User: The target is a DUF6711 family protein from Anaerotignum faecicola, possibly a single domain of it: MAVIRYNGTEITCPSVQEYEGQQLVDSGRNANGVVVAQKINRRQVKLNLEWKVIYPKELQKILQLVETFIGEVTYYDPKEGKFITREMYWGDYSVSTYWVSENGTPKMFTGLKASLIDTGK

The starting design is a 93-residue minibinder: SEEARLALLKASREVRRLIDEAFEEFMKFKKKPRSYAEVRGMYEKVKEAKEKMKELMRKHPFSEETAEMYMSMIDDILEGFENLMEKAKKREQ

The predicted pose of the binder on its target:
Amino acid sequence: MAVIRYNGTEITCPSVQEYEGQQLVDSGRNANGVVVAQKINRRQVKLNLEWKVIYPKELQKILQLVETFIGEVTYYDPKEGKFITREMYWGDYSVSTYWVSENGTPKMFTGLKASLIDTGK
Amino acid sequence: SEEARLALLKASREVRRLIDEAFEEFMKFKKKPRSYAEVRGMYEKVKEAKEKMKELMRKHPFSEETAEMYMSMIDDILEGFENLMEKAKKREQ
């Protein structure tokens, strides 16, 4: 999604943005064997992001944001139908391969994947 | 406005798509050497993509830093194709 902001800083548009809604529940079975379940907190969001190709400078910028661990994320929420801001933390990231110039200097990285996870707050 | 932010979102995704496709094609051409005519044909298509990116970034409020970065990326890919064209020309001499 274009215009993802982390603590007000624009993150370059990912190639893929996957939106997950996650509901924590407390559940068990009653004496008749019927499932009884209660929601714990509101449904929480996980954003799975992928950049198919990314410039070294932008990769560095994202990784520096990841090191701050937790922040205010502004994104388009399809459930709300608008941009909203939530407190989220970074999950693990991975970077797969890169194109190297003829002199051996990295020009672009490929397959950057990272996630942002709703704290529930 | 919310409409402007959504329009920027859509434009940004299109610019990203154009860059992603150009890079994917470059990597394909890099792995399997092609004729000069084939490389030039793809080079021209990537130049067309660059012009589309310029128009999208003109019509929407991209930051100067973001626009410069995207232009640098597509120009680097075009330079890659120029190098492939030169190599193909030498092979066909």
């Amino acid at each position: 999604m274009a215009v993802i902001r982390y603590n007000g800083t624009e993150i370059t548009c990912p190639s893929v943005q996957e939106y997950e809604g996650q509901q924590l529940v407390d559940s068990g079975r009653n004496a008749n064997g019927v499932v009884v379940a209660q929601k714990i907190n509101r449904r929480q969001v996980k954003l799975n992001l992928e950049w198919k190709v990314i410039y070294p400078k932008e990769l560095q910028k994202i990784l520096q944001l990841v090191e701050t661990f937790i922040g205010e994320v502004t994104y388009y929420d399809p459930k709300e139908g608008k941009f909203i801001t939530r407190e989220m933390y970074w999950g693990d990231y991975s970077v797969s391969t890169y194109w190297v110039s003829e002199n051996g200097t990295p020009k672009m990285f490929t397959g950057l994947k990272a996630s942002l996870i709703d704290t529930g707050k | 406005s919310e409409e402007a932010r959504l329009a920027l979102l859509k434009a940004s995704r299109e610019v990203r798509r154009l860059i992603d496709e150009a890079f994917e094609e470059f990597m394909k051409f890099k792995k399997k050497p092609r004729s000069y005519a084939e490389v030039r044909g793809m080079y021209e298509k990537v130049k067309e993509a660059k012009e589309k990116m310029k128009e999208l970034m003109r019509k929407h409020p991209f930051s100067e830093e973001t626009a410069e970065m995207y232009m640098s990326m597509i120009d680097d890919i075009l330079e890659g194709f120029e190098n492939l064209m030169e190599k193909a020309k030498k092979r066909e001499q």

Where do they meet?

Advisor: The binder's first helix runs from target Phe83, past Cys13 and Val53, to Trp99. Its third helix lies against target Tyr55, Glu58, Lys107 and Met108. All structures and binding effects here are computed, and none is measured.

User: The first step combines the binder replacements Arg5Asp, Arg16Met and Phe23Leu. Arg5 touches target Phe83, Arg16 hydrogen-bonds to the backbone of target Cys13 and Val53, and Phe23 rests on target Val53, Trp99, Met108 and Thr110. Should I worry about binding?

Advisor: Yes, it is predicted to worsen greatly. Asp5 still meets Phe83, and Leu23 trades Thr110 for target Tyr98. Met16 cannot make the backbone hydrogen bonds, a plausible cost, though the effects are inseparable.

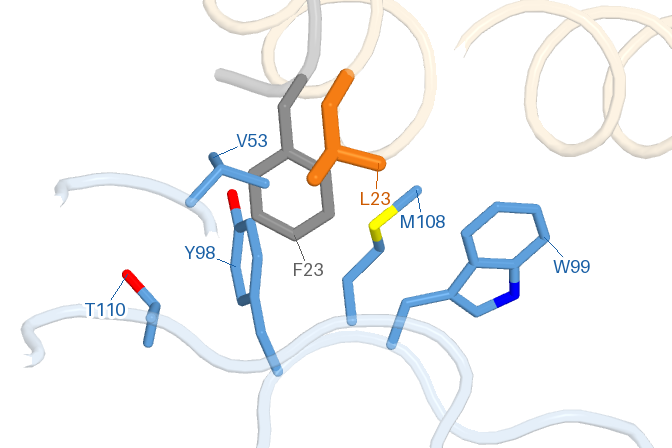
Phe23Leu near target Val53, Trp99 and Met108, with the old side chain gray, the new one orange and target residues blue. Each close-up shows one of several predicted models, with close polar atoms joined by dashes; some don't hold up in repeat predictions, and the text doesn't count them.

User: Binder Asp76 hydrogen-bonds to target Tyr55 and forms a salt bridge with target Lys107. Does Asp76Asn weaken or strengthen the association?

Advisor: It strengthens it in the predictions, and this becomes the current lead. Asn76 gives up both interactions and settles against target Trp99. A neutral amide probably costs less to bury beside that ring than a charged carboxylate.

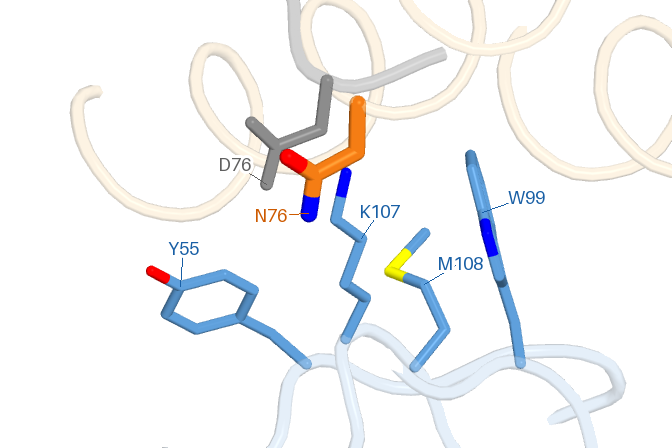
Asp76Asn with target Tyr55, Trp99, Lys107 and Met108.

User: Binder Thr66 hydrogen-bonds to target Glu10. Might Thr66Gln bind more poorly?

Advisor: Yes, much poorer binding is expected. Gln66 finds no lasting partner, and the binder shifts, its first helix leaving target Lys82 and Phe83. The lost hydrogen bond may contribute, but hardly explains so distant a change.

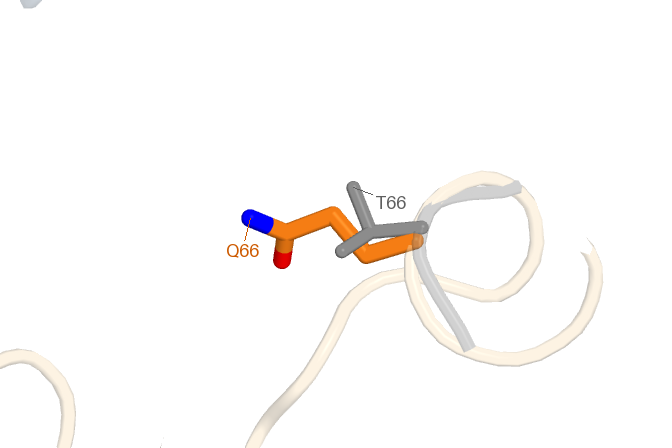
Thr66Gln, with the old binder laid onto the new pose and no target residue close enough to draw.

User: Binder Ser12 sits against target Cys13. Could Ser12Gln wreck binding?

Advisor: Yes, predicted binding falls sharply. Gln12 makes no stable contact, and the first helix again leaves target Lys82 and Phe83. The space beside Cys13 seems to suit only a small side chain.

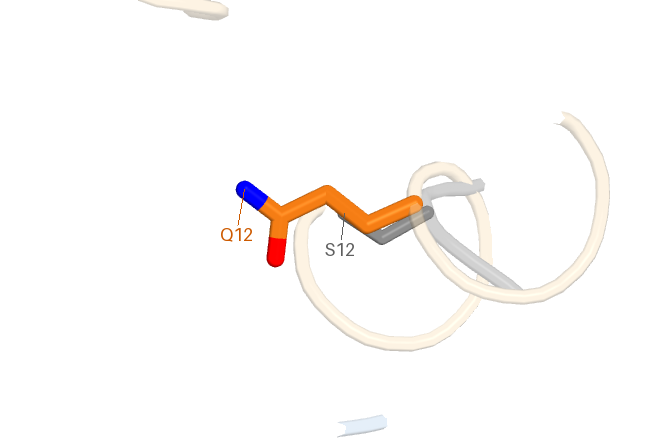
Ser12Gln, with the old binder laid onto the new pose and no target residue within drawing range.

User: Binder Glu2 touches target Lys82 and hydrogen-bonds to the Phe83 backbone, Leu8 touches target Met1, and Glu79 pairs with target Lys107. Do Glu2Leu, Leu8Phe and Glu79Asp together weaken or strengthen the association?

Advisor: They are predicted to weaken it greatly. Leu2 and Asp79 lose their partners, and Phe8 only grazes target Glu10. Leucine has no hydrogen-bonding side chain and aspartate may be too short for the salt bridge, so either could contribute.

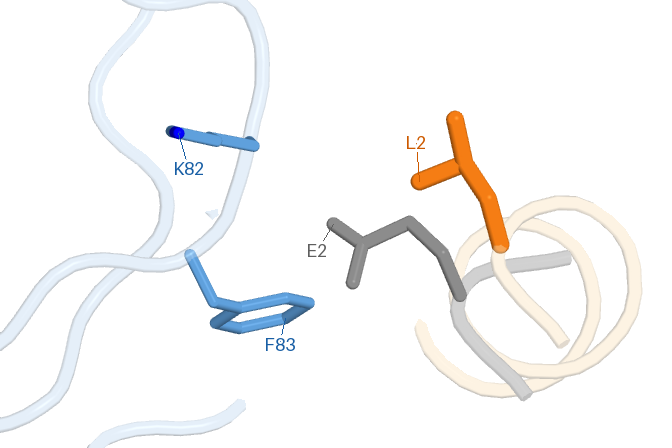
Glu2Leu beside target Lys82 and Phe83.

User: Besides its backbone hydrogen bonds, binder Arg16 lies along target Pro14 and Ser15. Might Arg16Ile bind more poorly?

Advisor: Yes, far poorer binding is expected, and the binder cannot be placed reliably. A branched, nonpolar side chain probably covers the target's backbone groups without offering them a hydrogen-bond partner.

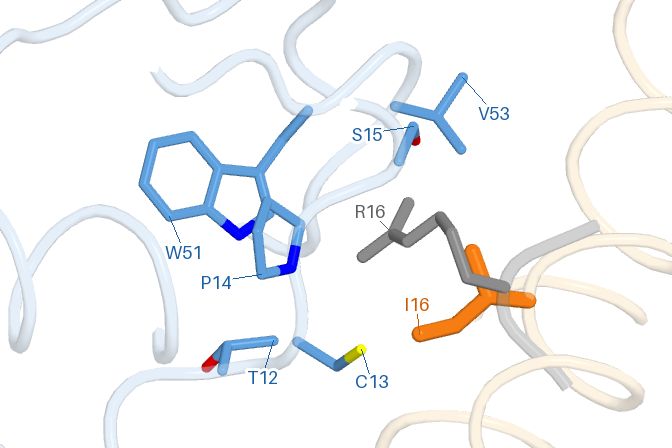
Arg16Ile near target Cys13, Pro14, Ser15 and Val53.

User: In the current lead, Leu8 touches target Met1, Leu9 nestles against target Val3, Tyr76 and Phe83, and Asn76 meets target Trp99. Should Leu8Phe, Leu9Asp and Asn76Ser worry me?

Advisor: Yes, the predicted loss is large. Phe8 turns to target Glu10, Asp9 touches target Ala2 and Val3 but neither aromatic ring, and Ser76 just brushes target Trp99 and Met108. A charge in that hydrophobic patch is a likely cause, though it is not isolated.

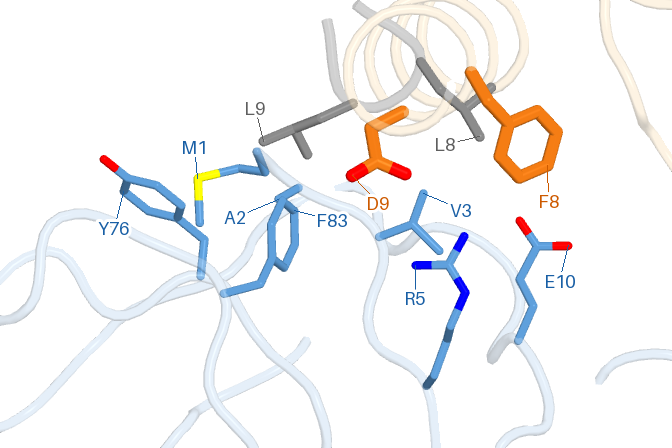
Leu9Asp and Leu8Phe near target Met1, Val3, Glu10, Tyr76 and Phe83.

User: Does Leu8Gln alone, at that contact with target Met1, weaken or strengthen the association?

Advisor: It weakens it in the model. Gln8 holds no steady contact, and binder Glu2 and Thr66 lose their hydrogen bonds to the target. Leucine's nonpolar contact may help seat this end of the helix.

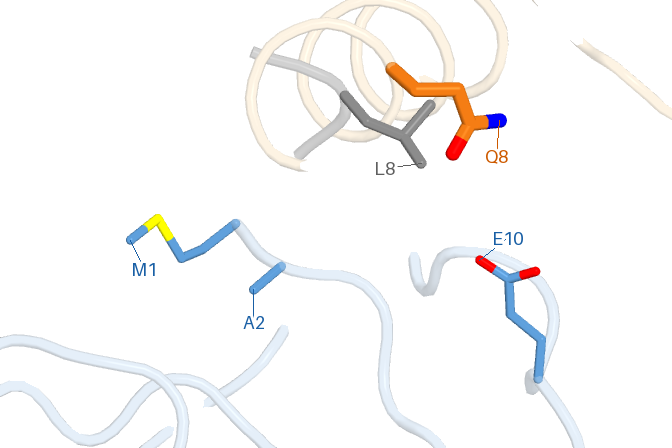
Leu8Gln near target Met1, Ala2 and Glu10.

User: Binder Leu9 occupies the patch by target Phe83, Glu24 forms a salt bridge with target Lys52, and Phe26 leans on target Trp99. Might Leu9Lys, Glu24Asp and Phe26Asn together bind more poorly?

Advisor: Yes, much poorer binding is expected, with no dependable placement of the binder. Hydrophobic contacts turn polar at both ends of the helix, which could explain it, but the shortened acid may also matter.

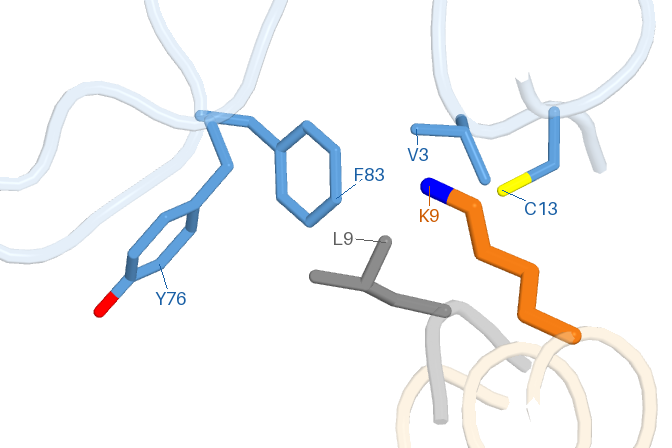
Leu9Lys laid onto the earlier design's pose, near target Val3, Tyr76 and Phe83.

User: Back at binder Ser12, against target Cys13, is Ser12Tyr a danger to binding?

Advisor: Yes, binding is predicted to drop steeply. Tyr12 gains no consistent partner, and the contacts with target Lys82 and Phe83 disappear. Glutamine behaves similarly despite different chemistry, which points to size.

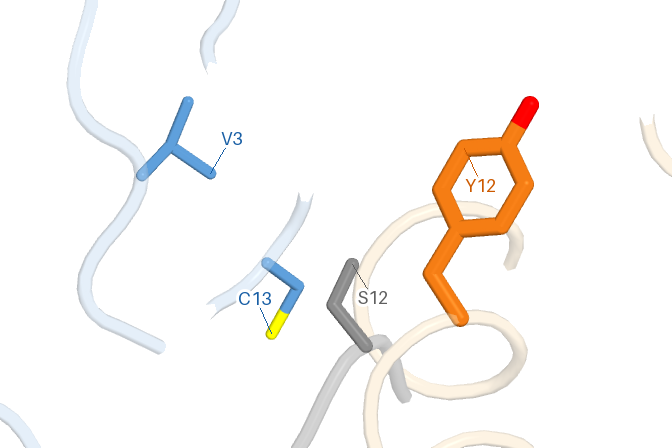
Ser12Tyr beside target Val3 and Cys13.

User: Does Arg16Gln, replacing the binder's hydrogen bonds to target Cys13 and Val53, weaken or strengthen the association?

Advisor: It does neither in the predictions, so the current lead stays. Gln16 lightly touches target Cys13, Pro14, Ser15, Trp51 and Val53, without those bonds. The positive charge therefore seems dispensable. A flexible polar side chain may suit this backbone-lined spot where isoleucine does not.

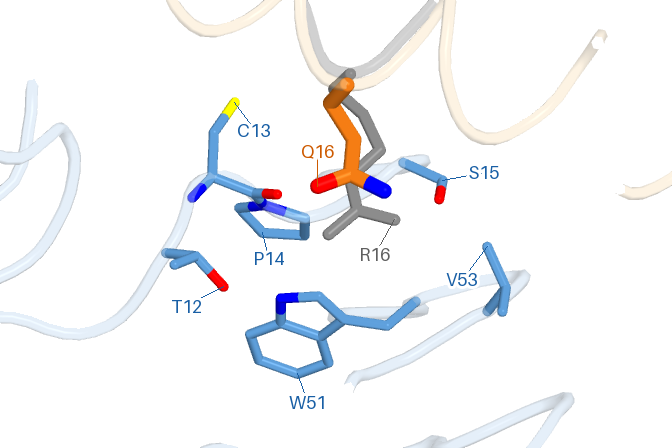
Arg16Gln among target Cys13, Pro14, Ser15, Trp51 and Val53.

User: Binder Arg13 skims target Cys13, Phe26 touches target Trp99, and Met27 touches target Tyr98. Might Arg13Lys, Phe26Gly and Met27Leu together bind more poorly?

Advisor: Yes, poorer binding is expected. Lys13 remains marginal and Leu27 keeps Tyr98, but both Gly26 and binder Asn76 lose Trp99. Uncovering that ring is a plausible cause, and glycine also tends to loosen helices, though neither explanation is tested separately.

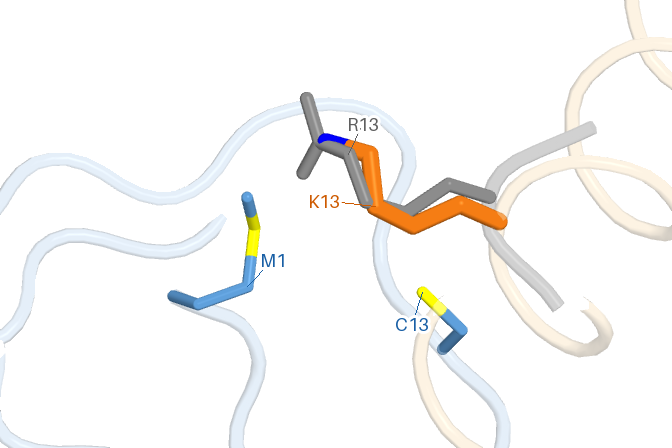
Arg13Lys near target Met1 and Cys13.

User: Binder Glu24 pairs with target Lys52, Asn76 rests on target Trp99, and Ile77 brushes target Trp99 and Met108. Could Glu24Thr, Asn76Glu and Ile77Val spoil binding?

Advisor: Yes, predicted binding is far worse. Thr24 loses the salt bridge and Val77 only grazes Met108. Glu76 leaves Trp99, touches Met108 and pairs with target Lys107. The result fits a preference for neutral Asn76, though the other replacements may share the blame.

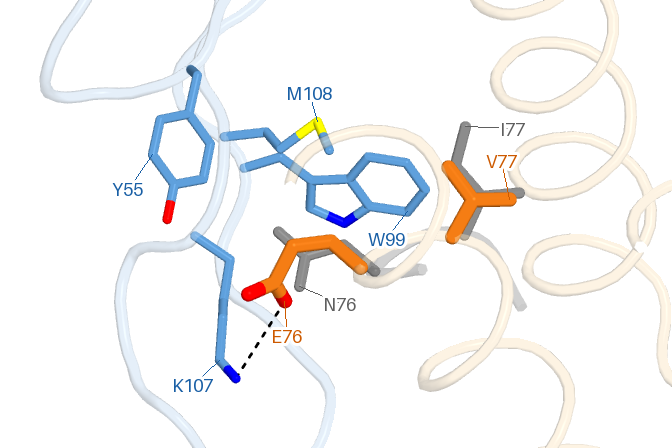
Asn76Glu and Ile77Val with target Tyr55, Trp99, Lys107 and Met108.

User: Do Ser12Ala, Arg16Glu and Glu24Gln weaken or strengthen the association? Binder Ser12 and Arg16 both meet target Cys13, and Glu24 pairs with target Lys52.

Advisor: They weaken it severely in the model, leaving the binding arrangement uncertain. Glu16 would bring a negative charge toward backbone carbonyls, which is probably unfavorable. This combination cannot tell us whether alanine alone is tolerated.

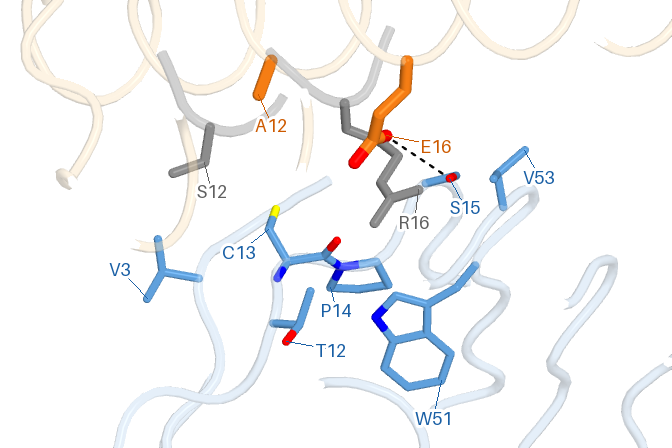
Arg16Glu and Ser12Ala near target Cys13, Pro14, Ser15 and Val53.

User: Binder Arg5 lies against target Met1 and Phe83. Might Arg5Trp bind more poorly?

Advisor: Yes, weaker binding is expected. Trp5 keeps Phe83 and swaps Met1 for target Thr74. The contacts offer no clear explanation, although a rigid ring may fit less readily than a flexible chain.

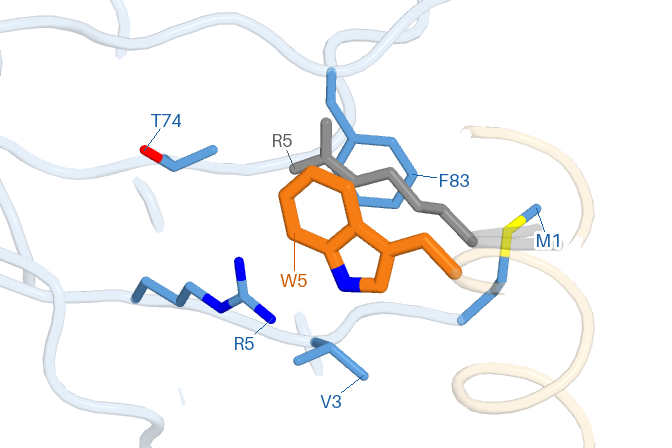
Arg5Trp near target Met1, Thr74 and Phe83.

User: Binder Glu2 holds target Lys82 and the Phe83 backbone, Arg5 touches target Met1 and Phe83, and Ile19 grazes target Val53. Should I worry about Glu2Gln, Arg5Met and Ile19Val together?

Advisor: No, they are predicted to enhance binding, and all three join Asn76 in the current lead. Gln2 keeps the hydrogen bond and also lies against Phe83, Met5 touches target Ile4 and Phe83, and Val19 still grazes Val53. Binder Leu6 reaches Phe83 too, while Ser63 hydrogen-bonds to target Glu10. Uncharged, flexible side chains may fit better around Phe83, but no replacement earns the credit alone.

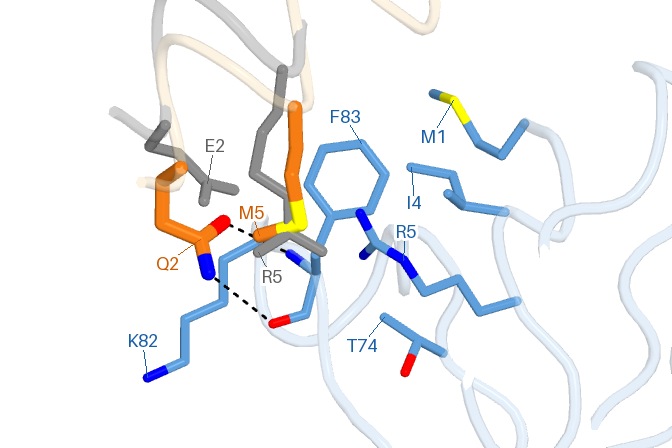
Arg5Met and Glu2Gln near target Ile4, Lys82 and Phe83.

User: In this lead, binder Thr66 both touches and hydrogen-bonds to target Glu10. Does Thr66Gln now weaken or strengthen the association?

Advisor: Neither, as predicted binding is about the same, and Thr66 stays. Gln66 touches Glu10 and hydrogen-bonds to target Thr12 instead. The same replacement is very costly in the earlier lead, so perhaps a better-seated first helix lets the binder accommodate it.

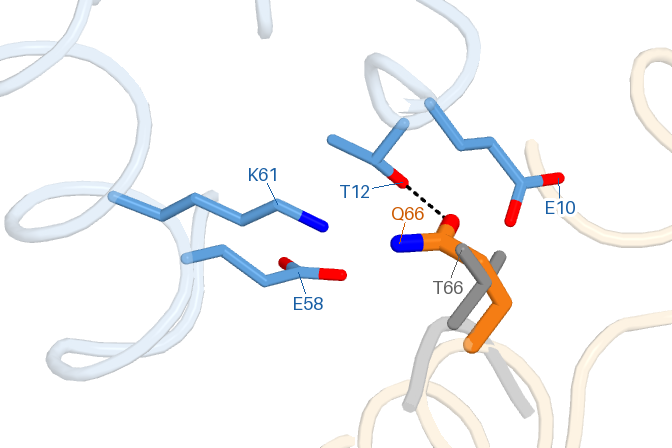
Thr66Gln near target Glu10, Thr12, Glu58 and Lys61.

User: Binder Met5 touches target Ile4 and Phe83, Asp20 hydrogen-bonds to target Ser15 beside Lys52, and Phe23 now rests on target Val53, Tyr98 and Thr110. Might Met5Ser, Asp20Trp and Phe23Leu together bind more poorly?

Advisor: Yes, far poorer binding is expected, and the model finds no trustworthy arrangement. Two hydrophobic side chains shrink while a bulky ring enters a polar spot, and any of these could be responsible.

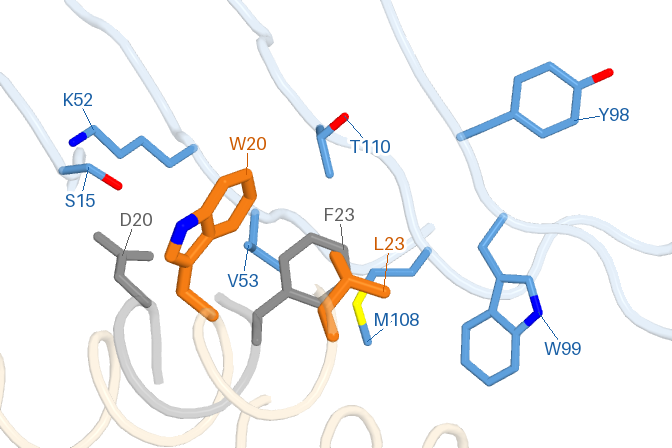
Phe23Leu and Asp20Trp near target Ser15, Lys52, Val53, Tyr98 and Thr110.

User: Which design comes out best overall?

Advisor: The one carrying Glu2Gln, Arg5Met, Ile19Val and Asp76Asn, which has a confidently modelled interface and is predicted to bind better than the start: SQEAMLALLKASREVRRLVDEAFEEFMKFKKKPRSYAEVRGMYEKVKEAKEKMKELMRKHPFSEETAEMYMSMIDNILEGFENLMEKAKKREQ

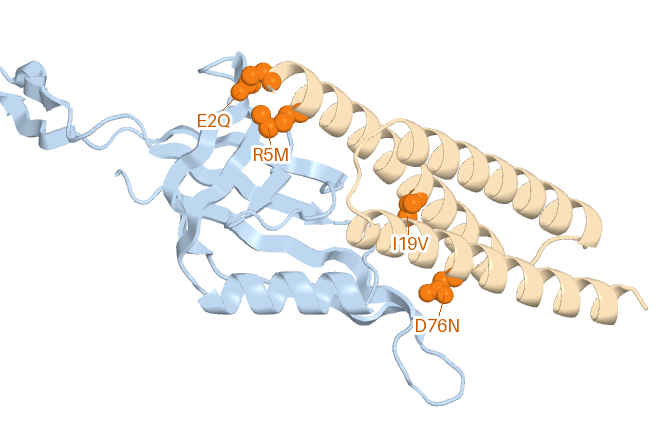
The final complex, with the target pale blue, the binder pale orange and side chains that differ from the start as orange spheres.

User: What does this target want from a binder?

Advisor: The predictions favor a first helix with hydrophobic contacts at both ends. Around target Phe83, that means binder Met5, Leu6 and Leu9, with Leu8 nearby and Gln2 hydrogen-bonding to the backbone. Around target Val53, Tyr98 and Trp99, it means Phe23, Phe26 and Met27. Much of this evidence comes from combined replacements.

Between those patches, they favor a small residue at binder position 12 and a long polar one, arginine or glutamine, at 16. Asp20 and Glu24 are worth keeping near target Ser15 and Lys52, though neither is tested alone. On the third helix, they favor neutral Asn76 against target Trp99, retaining Met73 against target Tyr55 and Met108, Glu79 for target Lys107, and Thr66 for target Glu10.

They argue against bulk at binder position 12, isoleucine at 16, tryptophan at 5, glutamine at 8 and, less certainly, charge at 9. They also disfavor an acid at 76, even when it makes a salt bridge.